# A nanobody against an EthD family reductase

Target, an EthD family reductase: MTAKLTMIYANPVDEEEFERRYKAHKELVSQVPDLLRAEYGKVFPKEDGTPRPRWRTADLYFADYDTAVAAFEHDNGMAVGRDAFDLATGGVEFLLSDIED

Starting nanobody, numbered sequentially along its chain: QVQLQESGGGLVQPGGSLRLSCAASGFALSEYAMSWVRQAPGEGREWVSRIGGYSDNTNYADSVKGRFTIARDNVKNTLYLLMDSLKSDDTAVYYCAREEFRPRYGLTYDYWGQGTQVTVSS

Backbone model:
């Protein structure tokens, strides 16, 4: 079954610095082996004036669970994981999911 | 092969200063987040400070904020912990550790140094 790895970023300490570094982060993601596609989301602010529930999302698609795991055990995938935690001053969650019909 | 070797520990009086070094080989420090972790006699390990790999963001435990500074020299491939205003509570073996991402486990410490003893005593 097709799988995806989702990164969910909490609000960073310095938004401008996060955005600057995120451009380079996307380049690292492009080097992950066997990646079918990537989707990069920027979360909408809430209308009630409270902080965004999250800052950004990323969804990385793979042929199956084992392919996704192997991609992130490869040097290029491990570098993406390290960089995500490094740039995520507010925190980041990693979710590996089966994609159901 | 990845190796980490700490040095710079010793005996110091309260209020004194020390600089710890952690020489790294087998990898580039600029690519990895690194931490200092300490262990006092009879205690568990306590995280002290972290420096990010690509971002150079620094973080400190509340117990050391304003007194300790983590730094790195990518040319010498060496991590530092500059310790000022030392207290008896800072007495511990200090380890440097390399962080790695694993998809099933998240961030883990995959390599540790042997440690260097810091003793703060009058």
């Amino acid at each position: 079954m097709t799988a995806k790895l989702t990164m969910i970023y909490a609000n960073p300490v310095d938004e401008e610095e996060f955005e600057r570094r995120y451009k380079a982060h996307k380049e690292l993601v492009s080097q992950v082996p066997d990646l079918l596609r990537a989707e990069y989301g920027k979360v909408f602010p809430k209308e009630d004036g409270t902080p965004r529930p999250r800052w950004r999302t990323a969804d990385l698609y793979f042929a199956d669970y084992d392919t996704a795991v192997a991609a992130f055990e490869h040097d290029n995938g491990m570098a993406v994981g390290r960089d995500a935690f490094d740039l995520a001053t507010g925190g980041v969650e990693f979710l590996l999911s089966d994609i159901e019909d | 092969q990845v190796q980490l070797q700490e040095s710079g520990g010793g005996l110091v009086q309260p209020g004194g200063s020390l600089r710890l070094s952690c020489a790294a080989s087998g990898f580039a420090l600029s690519e990895y987040a690194m931490s200092w972790v300490r262990q006092a006699p009879g205690e568990g390990r306590e995280w002290v400070s972290r420096i990010g790999g690509y971002s150079d963001n620094t973080n400190y435990a509340d117990s050391v904020k304003g007194r300790f500074t983590i730094a790195r020299d990518n040319v010498k491939n060496t991590l530092y912990l500059l310790m000022d205003s030392l207290k008896s509570d800072d007495t511990a073996v200090y380890y440097c550790a390399r962080e790695e991402f694993r998809p099933r486990y998240g961030l883990t410490y995959d390599y540790w140094g042997q440690g260097t003893q810091v003793t703060v005593s009058s």

Every structure described here, and the effect of every mutation, was predicted by computation rather than measured.

## The three binding loops

Leu107Phe, in the nanobody's CDR3, was computed to be unfavorable against the starting design, which served as the reference. It exchanged an aliphatic side chain for a larger aromatic one. Neither sequence could be placed reliably on the target, so no contact explained the difference.

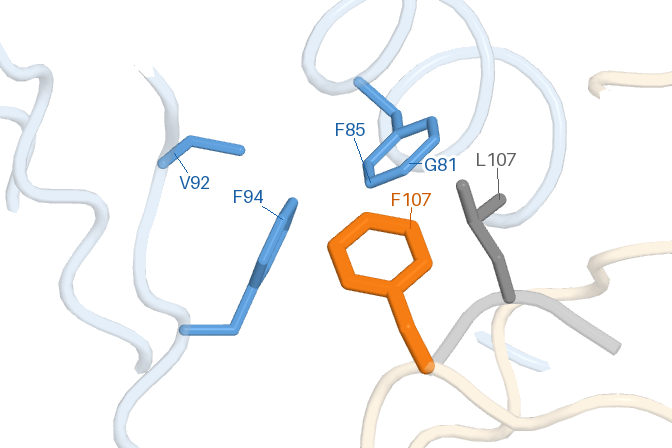
Leu107Phe is shown with target Gly81, Phe85, Val92 and Phe94, with the old side chain gray, the new one orange and target residues blue. The close-ups each come from a single predicted structure, whose polar contacts are dashed; the description keeps to bonds found in a majority of the models.

With Arg50Ser, in CDR2, the modelled interface deteriorated. A long, positively charged hydrogen-bond donor gave way to a short hydroxyl side chain, and the binding mode remained undefined.

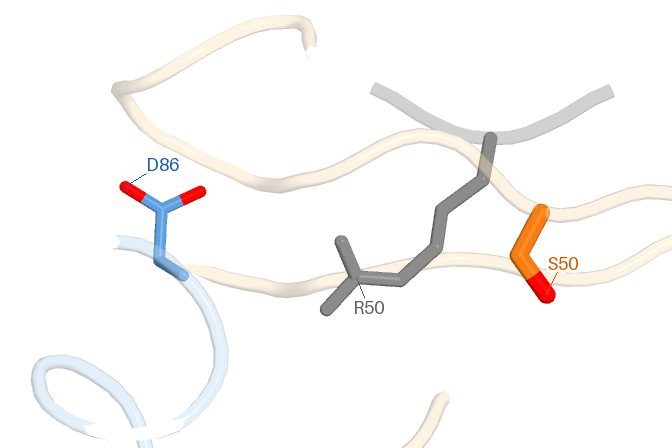
Arg50Ser is shown with target Asp86.

Tyr54Arg in CDR2, with Glu100Ile and Pro103Arg in CDR3, was disfavored by the calculation. The mutant gained positive charge and lost a proline's restraint on the backbone, but without a dependable pose neither change could be blamed.

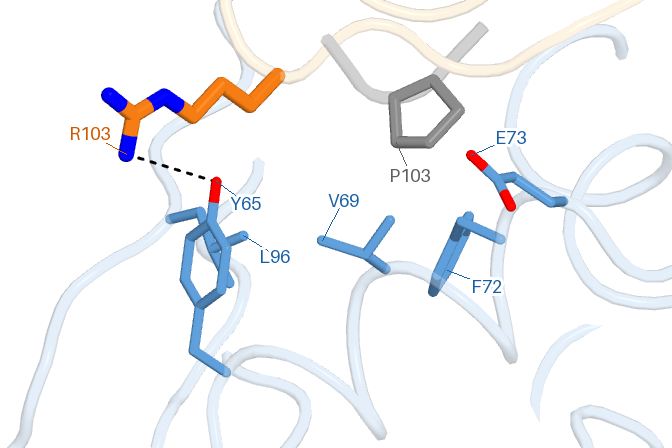
Pro103Arg is shown with target Tyr65, Val69, Phe72, Glu73 and Leu96.

The mutant combining Gly52Asn and Ser55Asp in CDR2 with Glu100Asn and Phe101Arg in CDR3 was expected to be a weaker binder. It rearranged the charges of both loops and gave up an aromatic ring. Its placement was too uncertain to interpret.

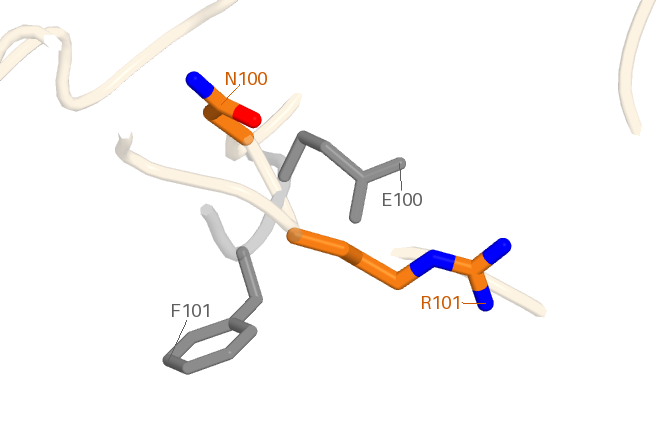
Phe101Arg and Glu100Asn are shown with the old binder laid onto the new pose and no target residue close enough to draw.

Glu31Lys and Tyr32Phe in CDR1, together with Asp56Ala in CDR2 and Phe101Leu in CDR3, were computed to be unfavorable. Removing two acidic groups and altering two aromatic residues left the nanobody without a clear site.

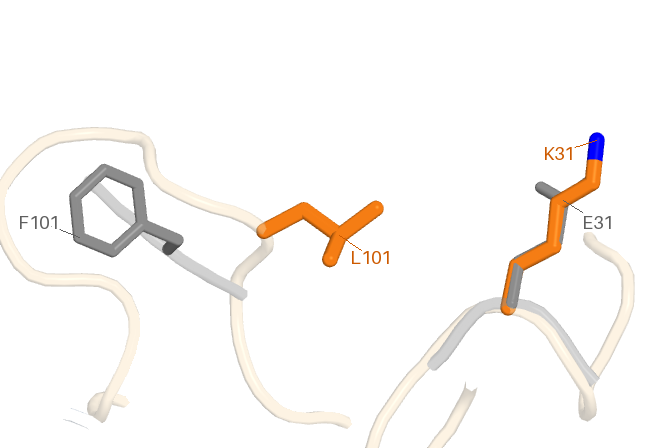
Phe101Leu and Glu31Lys are shown with the old binder laid onto the new pose and no target residue within drawing range.

The modelled interface deteriorated with Tyr54Lys and Asn59Tyr in CDR2 plus Leu107Pro and Thr108Asn in CDR3. Proline restricts the shapes a loop can take, but no trustworthy complex emerged to show whether that mattered.

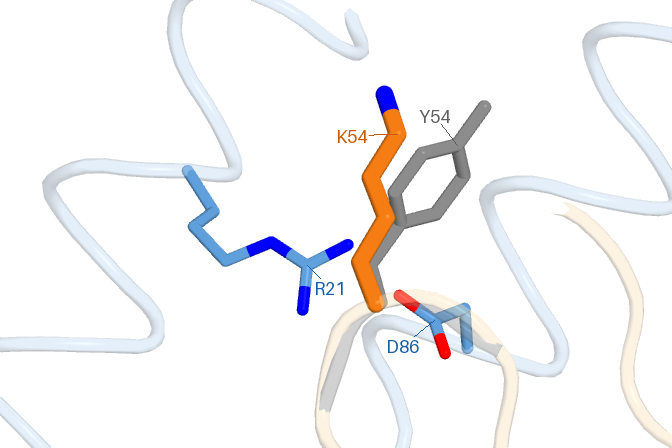
Tyr54Lys is shown with target Arg21 and Asp86, the old binder laid onto the new pose.

Ser55Lys and Asn57Glu in CDR2, with Phe101Glu in CDR3, were disfavored by the calculation. Three neutral side chains became charged, and there were no reliable contacts to account for the result. The starting design remained the reference.

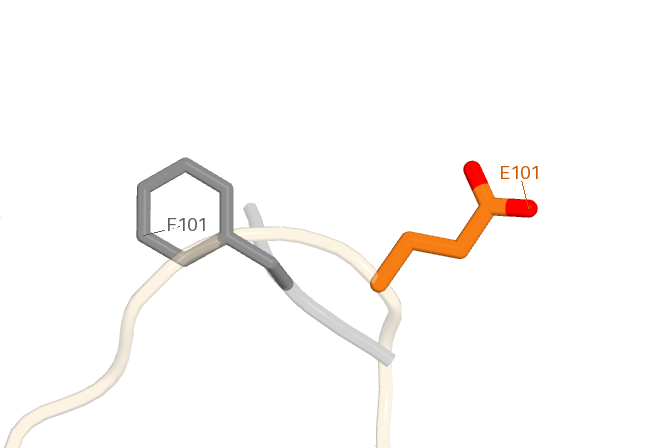
Phe101Glu is shown with the old binder laid onto the new pose and no target residue near enough to draw.

## Position 52 and its surroundings

Gly52Asn alone, in CDR2, was computed to be strongly favorable, and this mutant became the reference. The nanobody now took a defined position, in which Asn52 lay against target Asp86 and hydrogen-bonded to its backbone. The amide may have supplied a foothold that glycine could not offer in this setting. The same mutation had earlier belonged to a disfavored combination, which showed how little a group's outcome said about each member.

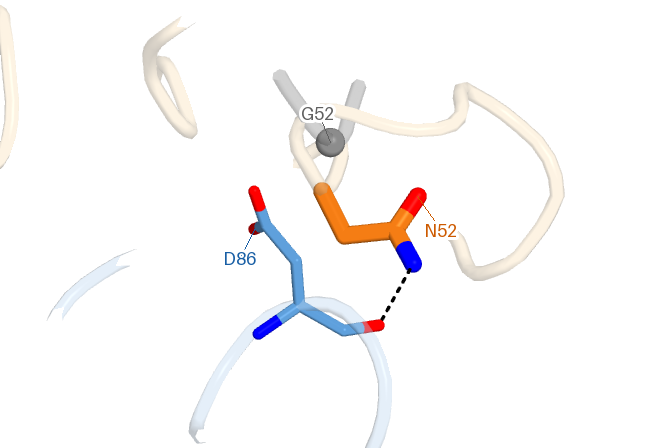
Gly52Asn is shown with target Asp86.

With the reversion Asn52Gly, joined by Asp56Gly in CDR2 and Glu99Lys in CDR3, the modelled interface improved greatly, and all three were carried forward. Position 52 lost its hydrogen bond and position 56 its salt bridge to target Arg21, leaving both glycines only grazing target Asp86. Whereas Glu99 had scarcely reached target Arg82, Lys99 rested against target Phe85, whose ring suited lysine's long aliphatic stem.

The pose also shifted. Nanobody Tyr32 gained a hydrogen bond to target Arg82, Ala33 settled against target Phe85, and Arg50 bonded to that phenylalanine's backbone. In exchange, nanobody Glu31, Tyr54 and Asn57 lost contacts with target Arg82, Leu87 and Thr89, respectively. The gain probably reflected this reseating and could not be assigned to one mutation.

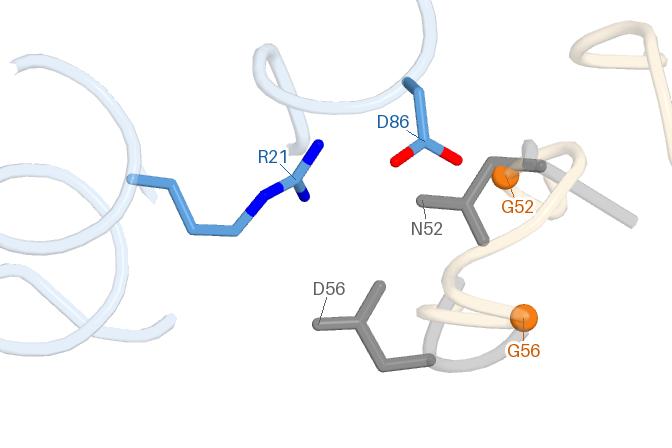
Asn52Gly and Asp56Gly are shown with target Arg21 and Asp86.

## CDR1 and the CDR2 turn

The mutant carrying Tyr32Trp, Ser55Leu and Phe101Leu was expected to be a much weaker binder, and it no longer had a credible pose. In the reference, Tyr32 had leaned on and hydrogen-bonded to target Arg82, while Ser55 had bonded to target Asp86 through both backbone and side chain. Phe101 had nestled among target Leu5, Phe72, Phe85 and Phe94. Losing either hydroxyl, or the ring that occupied this hydrophobic patch, could have contributed.

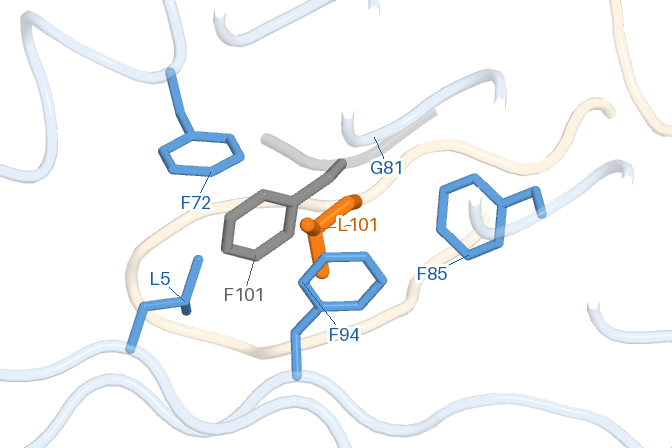
Phe101Leu is shown with target Leu5, Phe72, Gly81, Phe85 and Phe94, the mutant laid onto the earlier design's pose.

Arg50Val, Ser55Thr and Gly56Asn, all in CDR2, were strongly disfavored by the calculation, and the binding mode became uncertain. Arg50 had hydrogen-bonded to the backbone of target Phe85 and Asp86 and lain against target Thr89. Valine had neither the reach nor the donors to replace it. Threonine kept a hydroxyl at position 55, but its branching, or the loss of the flexible Gly56, may also have disturbed the turn around target Asp86.

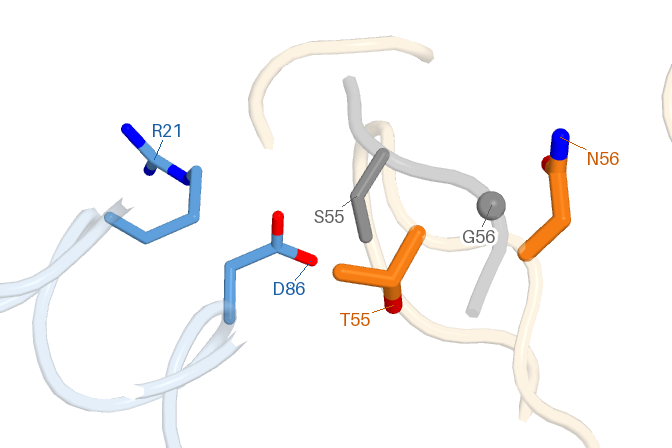
Ser55Thr and Gly56Asn are shown with target Arg21 and Asp86.

Glu31Pro, Tyr32Arg and Tyr54Arg were together computed to be highly unfavorable, leaving no well-defined complex. Glu31 had only brushed target Arg82, but Tyr32 had bonded to it, and Tyr54 had formed hydrogen bonds with target Arg21, Asp83 and Asp86. In that pose, each new arginine would have been near a target arginine. Charge repulsion was therefore plausible, as was strain from proline in CDR1.

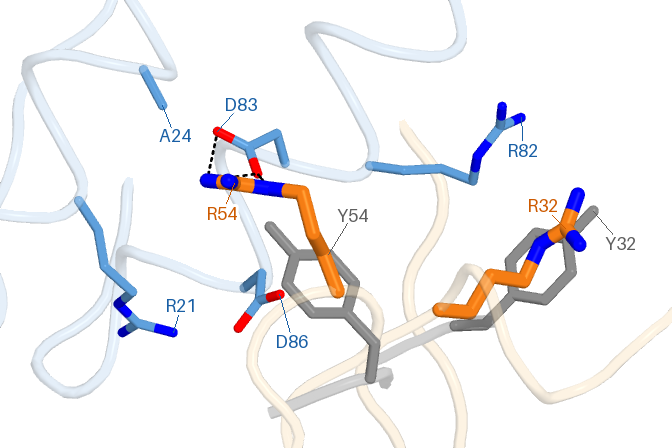
Tyr54Arg and Tyr32Arg are shown with target Arg21, Ala24, Arg82, Asp83 and Asp86.

Tyr54Ala and Gly56Leu in CDR2, with Leu107Gly and Thr108Ser in CDR3, were favored by the calculation and gave the new reference. Ala54 gave up the tyrosine's hydrogen bonds to target Arg21 and Asp83 but kept the backbone bond to target Asp86. Ser108 lay against target Phe85 as threonine had. Leu56 made no persistent contact, nor did position 107 before or after, and nanobody Asn57 lost a hydrogen bond to target Glu17. These contacts did not explain the gain, although they suggested that the ring at position 54 was dispensable.

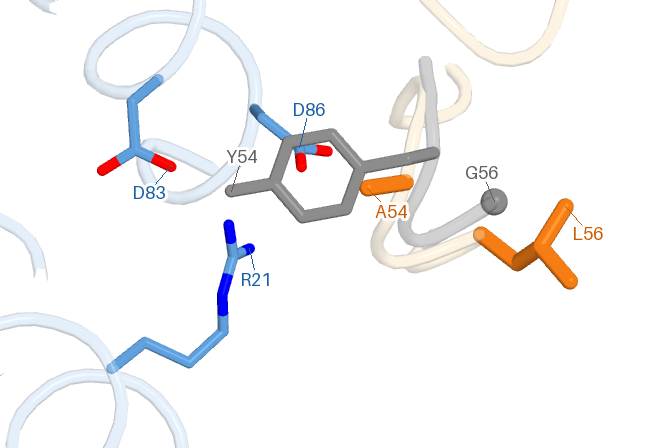
Tyr54Ala and Gly56Leu are shown with target Arg21, Asp83 and Asp86.

## CDR2 along the target backbone

With Gly52Arg alone, the modelled interface deteriorated sharply. Arginine made fuller contact with target Asp86 than glycine had, yet nanobody Arg50 lost its bonds to the backbone of target Phe85 and Asp86, and nanobody Ala33 parted from target Phe85. The added bulk apparently held these residues away from their partners.

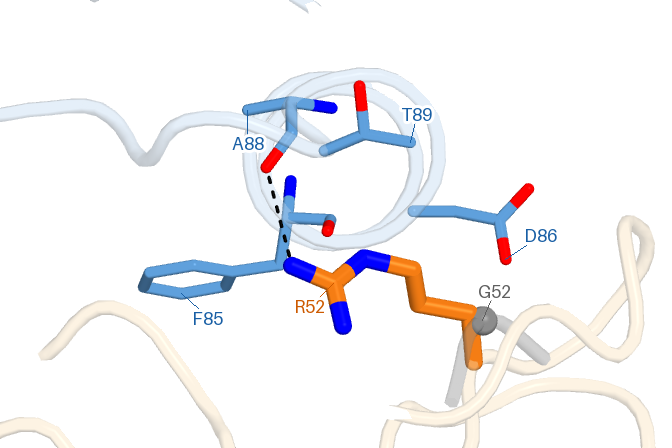
Gly52Arg is shown with target Phe85, Asp86, Ala88 and Thr89.

The mutant with Gly52Asn, Ala54Gly and, in CDR3, Tyr105Arg was expected to be a far weaker binder. Asn52 again bonded to the backbone of target Asp86, Gly54 retained its own backbone bond to that residue, and position 105 had no lasting contact in either form. However, Arg50 lost its hold on target Phe85, Asp86 and Thr89. Asparagine's effect was not isolated here, but a foothold useful to the poorly placed starting design may have obstructed the later pose.

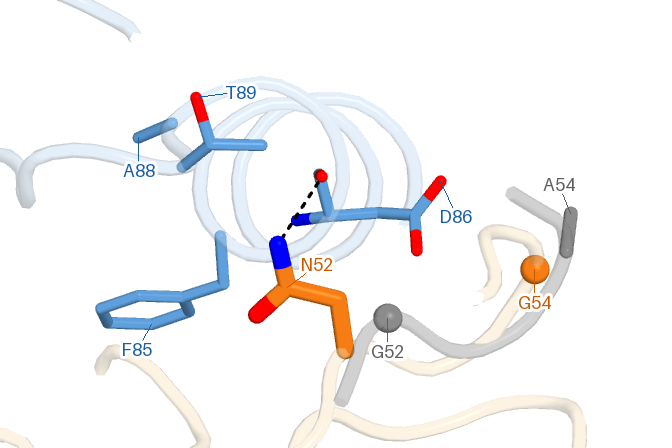
Gly52Asn and Ala54Gly are shown with target Phe85, Asp86, Ala88 and Thr89.

Gly52Arg, Ala54Gly and Asn57Gly, with Arg102Asp in CDR3, were computed to be very unfavorable, and the mutant could not be placed with confidence. In the reference, Ala54 had bonded to target Asp86 and Asn57 had rested on target Thr89, while Arg102 had no consistent partner. Arg52 was a likely contributor given its effect alone, and the new glycines may have loosened the loop.

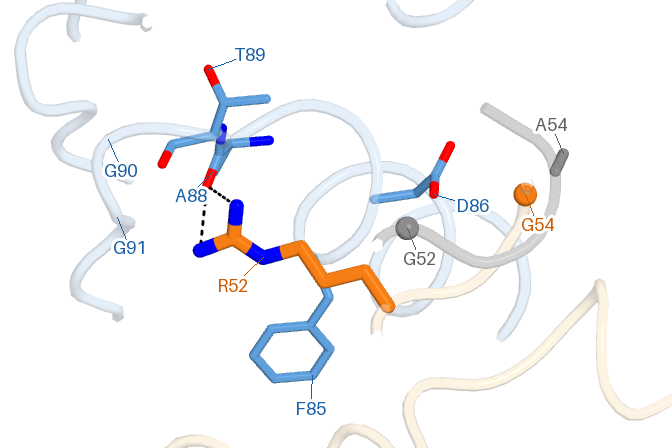
Gly52Arg and Ala54Gly are shown with target Phe85, Asp86, Ala88, Thr89, Gly90 and Gly91.

## Around target Arg82 and Phe85

Glu100Val, in CDR3, was disfavored by the calculation. Glu100 had lain alongside target Arg82 and formed a salt bridge with it, whereas valine merely skimmed target Phe85. Nanobody Tyr32 also lost its bond to target Arg82, and Phe101 its contact with target Phe85. The charge pair therefore seemed to help position the neighbouring aromatic residues.

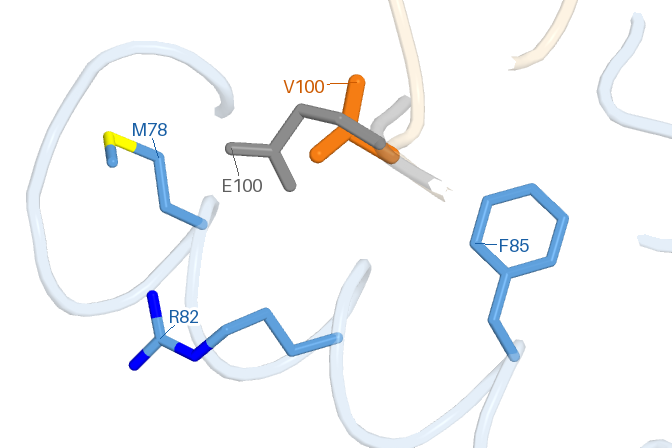
Glu100Val is shown with target Met78, Arg82 and Phe85.

With Ala33Ser, Asn59Tyr and Lys99Glu, one in each loop, the modelled interface deteriorated greatly. Ala33 had sat snugly against target Phe85, but the more polar serine made only glancing contact. Tyr59 touched target Val13 and Thr89 but lacked asparagine's hydrogen bond to the latter's backbone. Glu99 still met target Phe85, though with the opposite charge. Elsewhere, nanobody Arg50 lost its bond to target Asp86 and its contact with target Thr89, and Glu100 no longer lay closely along target Arg82. No single mutation could be held responsible.

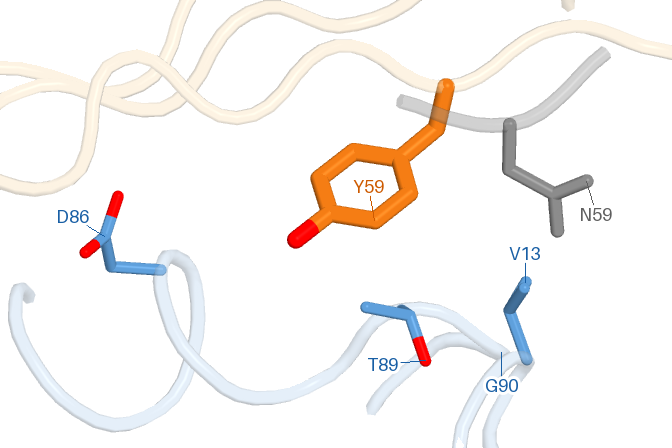
Asn59Tyr is shown with target Val13, Asp86, Thr89 and Gly90.

## The interface as a whole

The best design was the last reference, which differed from the start by Tyr54Ala, Asp56Leu, Glu99Lys, Leu107Gly and Thr108Ser. Its interface was predicted with confidence, and it was expected to be a much stronger binder than the starting nanobody.

Final sequence: QVQLQESGGGLVQPGGSLRLSCAASGFALSEYAMSWVRQAPGEGREWVSRIGGASLNTNYADSVKGRFTIARDNVKNTLYLLMDSLKSDDTAVYYCARKEFRPRYGGSYDYWGQGTQVTVSS

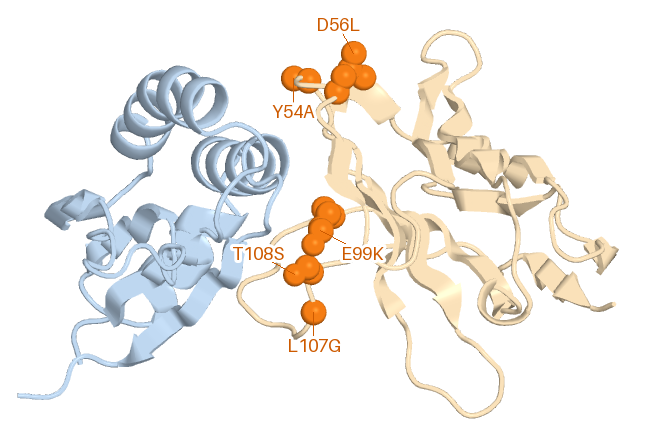
The whole final complex is shown with the target pale blue, the binder pale orange and the side chains that differ from the start as orange spheres.

The predictions favored a binder that covered the target's hydrophobic patch. The aromatic ring of nanobody Phe101 lay among target Leu5, Phe72, Phe85 and Phe94, while a small Ala33, a long Lys99 and Ser108 surrounded target Phe85. Nearby, nanobody Pro103 covered target Val69 and Phe72, and Arg104 paired with target Glu73.

Around this patch, the predictions favored closely matched polar partners. Target Arg82 was met by an acid at nanobody position 100 and a tyrosine at 32. Target Asp86 was held by the backbone of nanobody residues 53 to 55 and the hydroxyl of Ser55. Nanobody Arg50 and Asn59 offered hydrogen bonds to the target's backbone, with glycine at 52 apparently leaving room for the approach.

In this pose, the predictions argued against bulk at position 52 and against losing the acid at 100. Less directly, since the evidence came from combined mutations, they disfavored replacing Phe101, Arg50 or Ser55, or setting positive charge opposite target Arg21 and Arg82.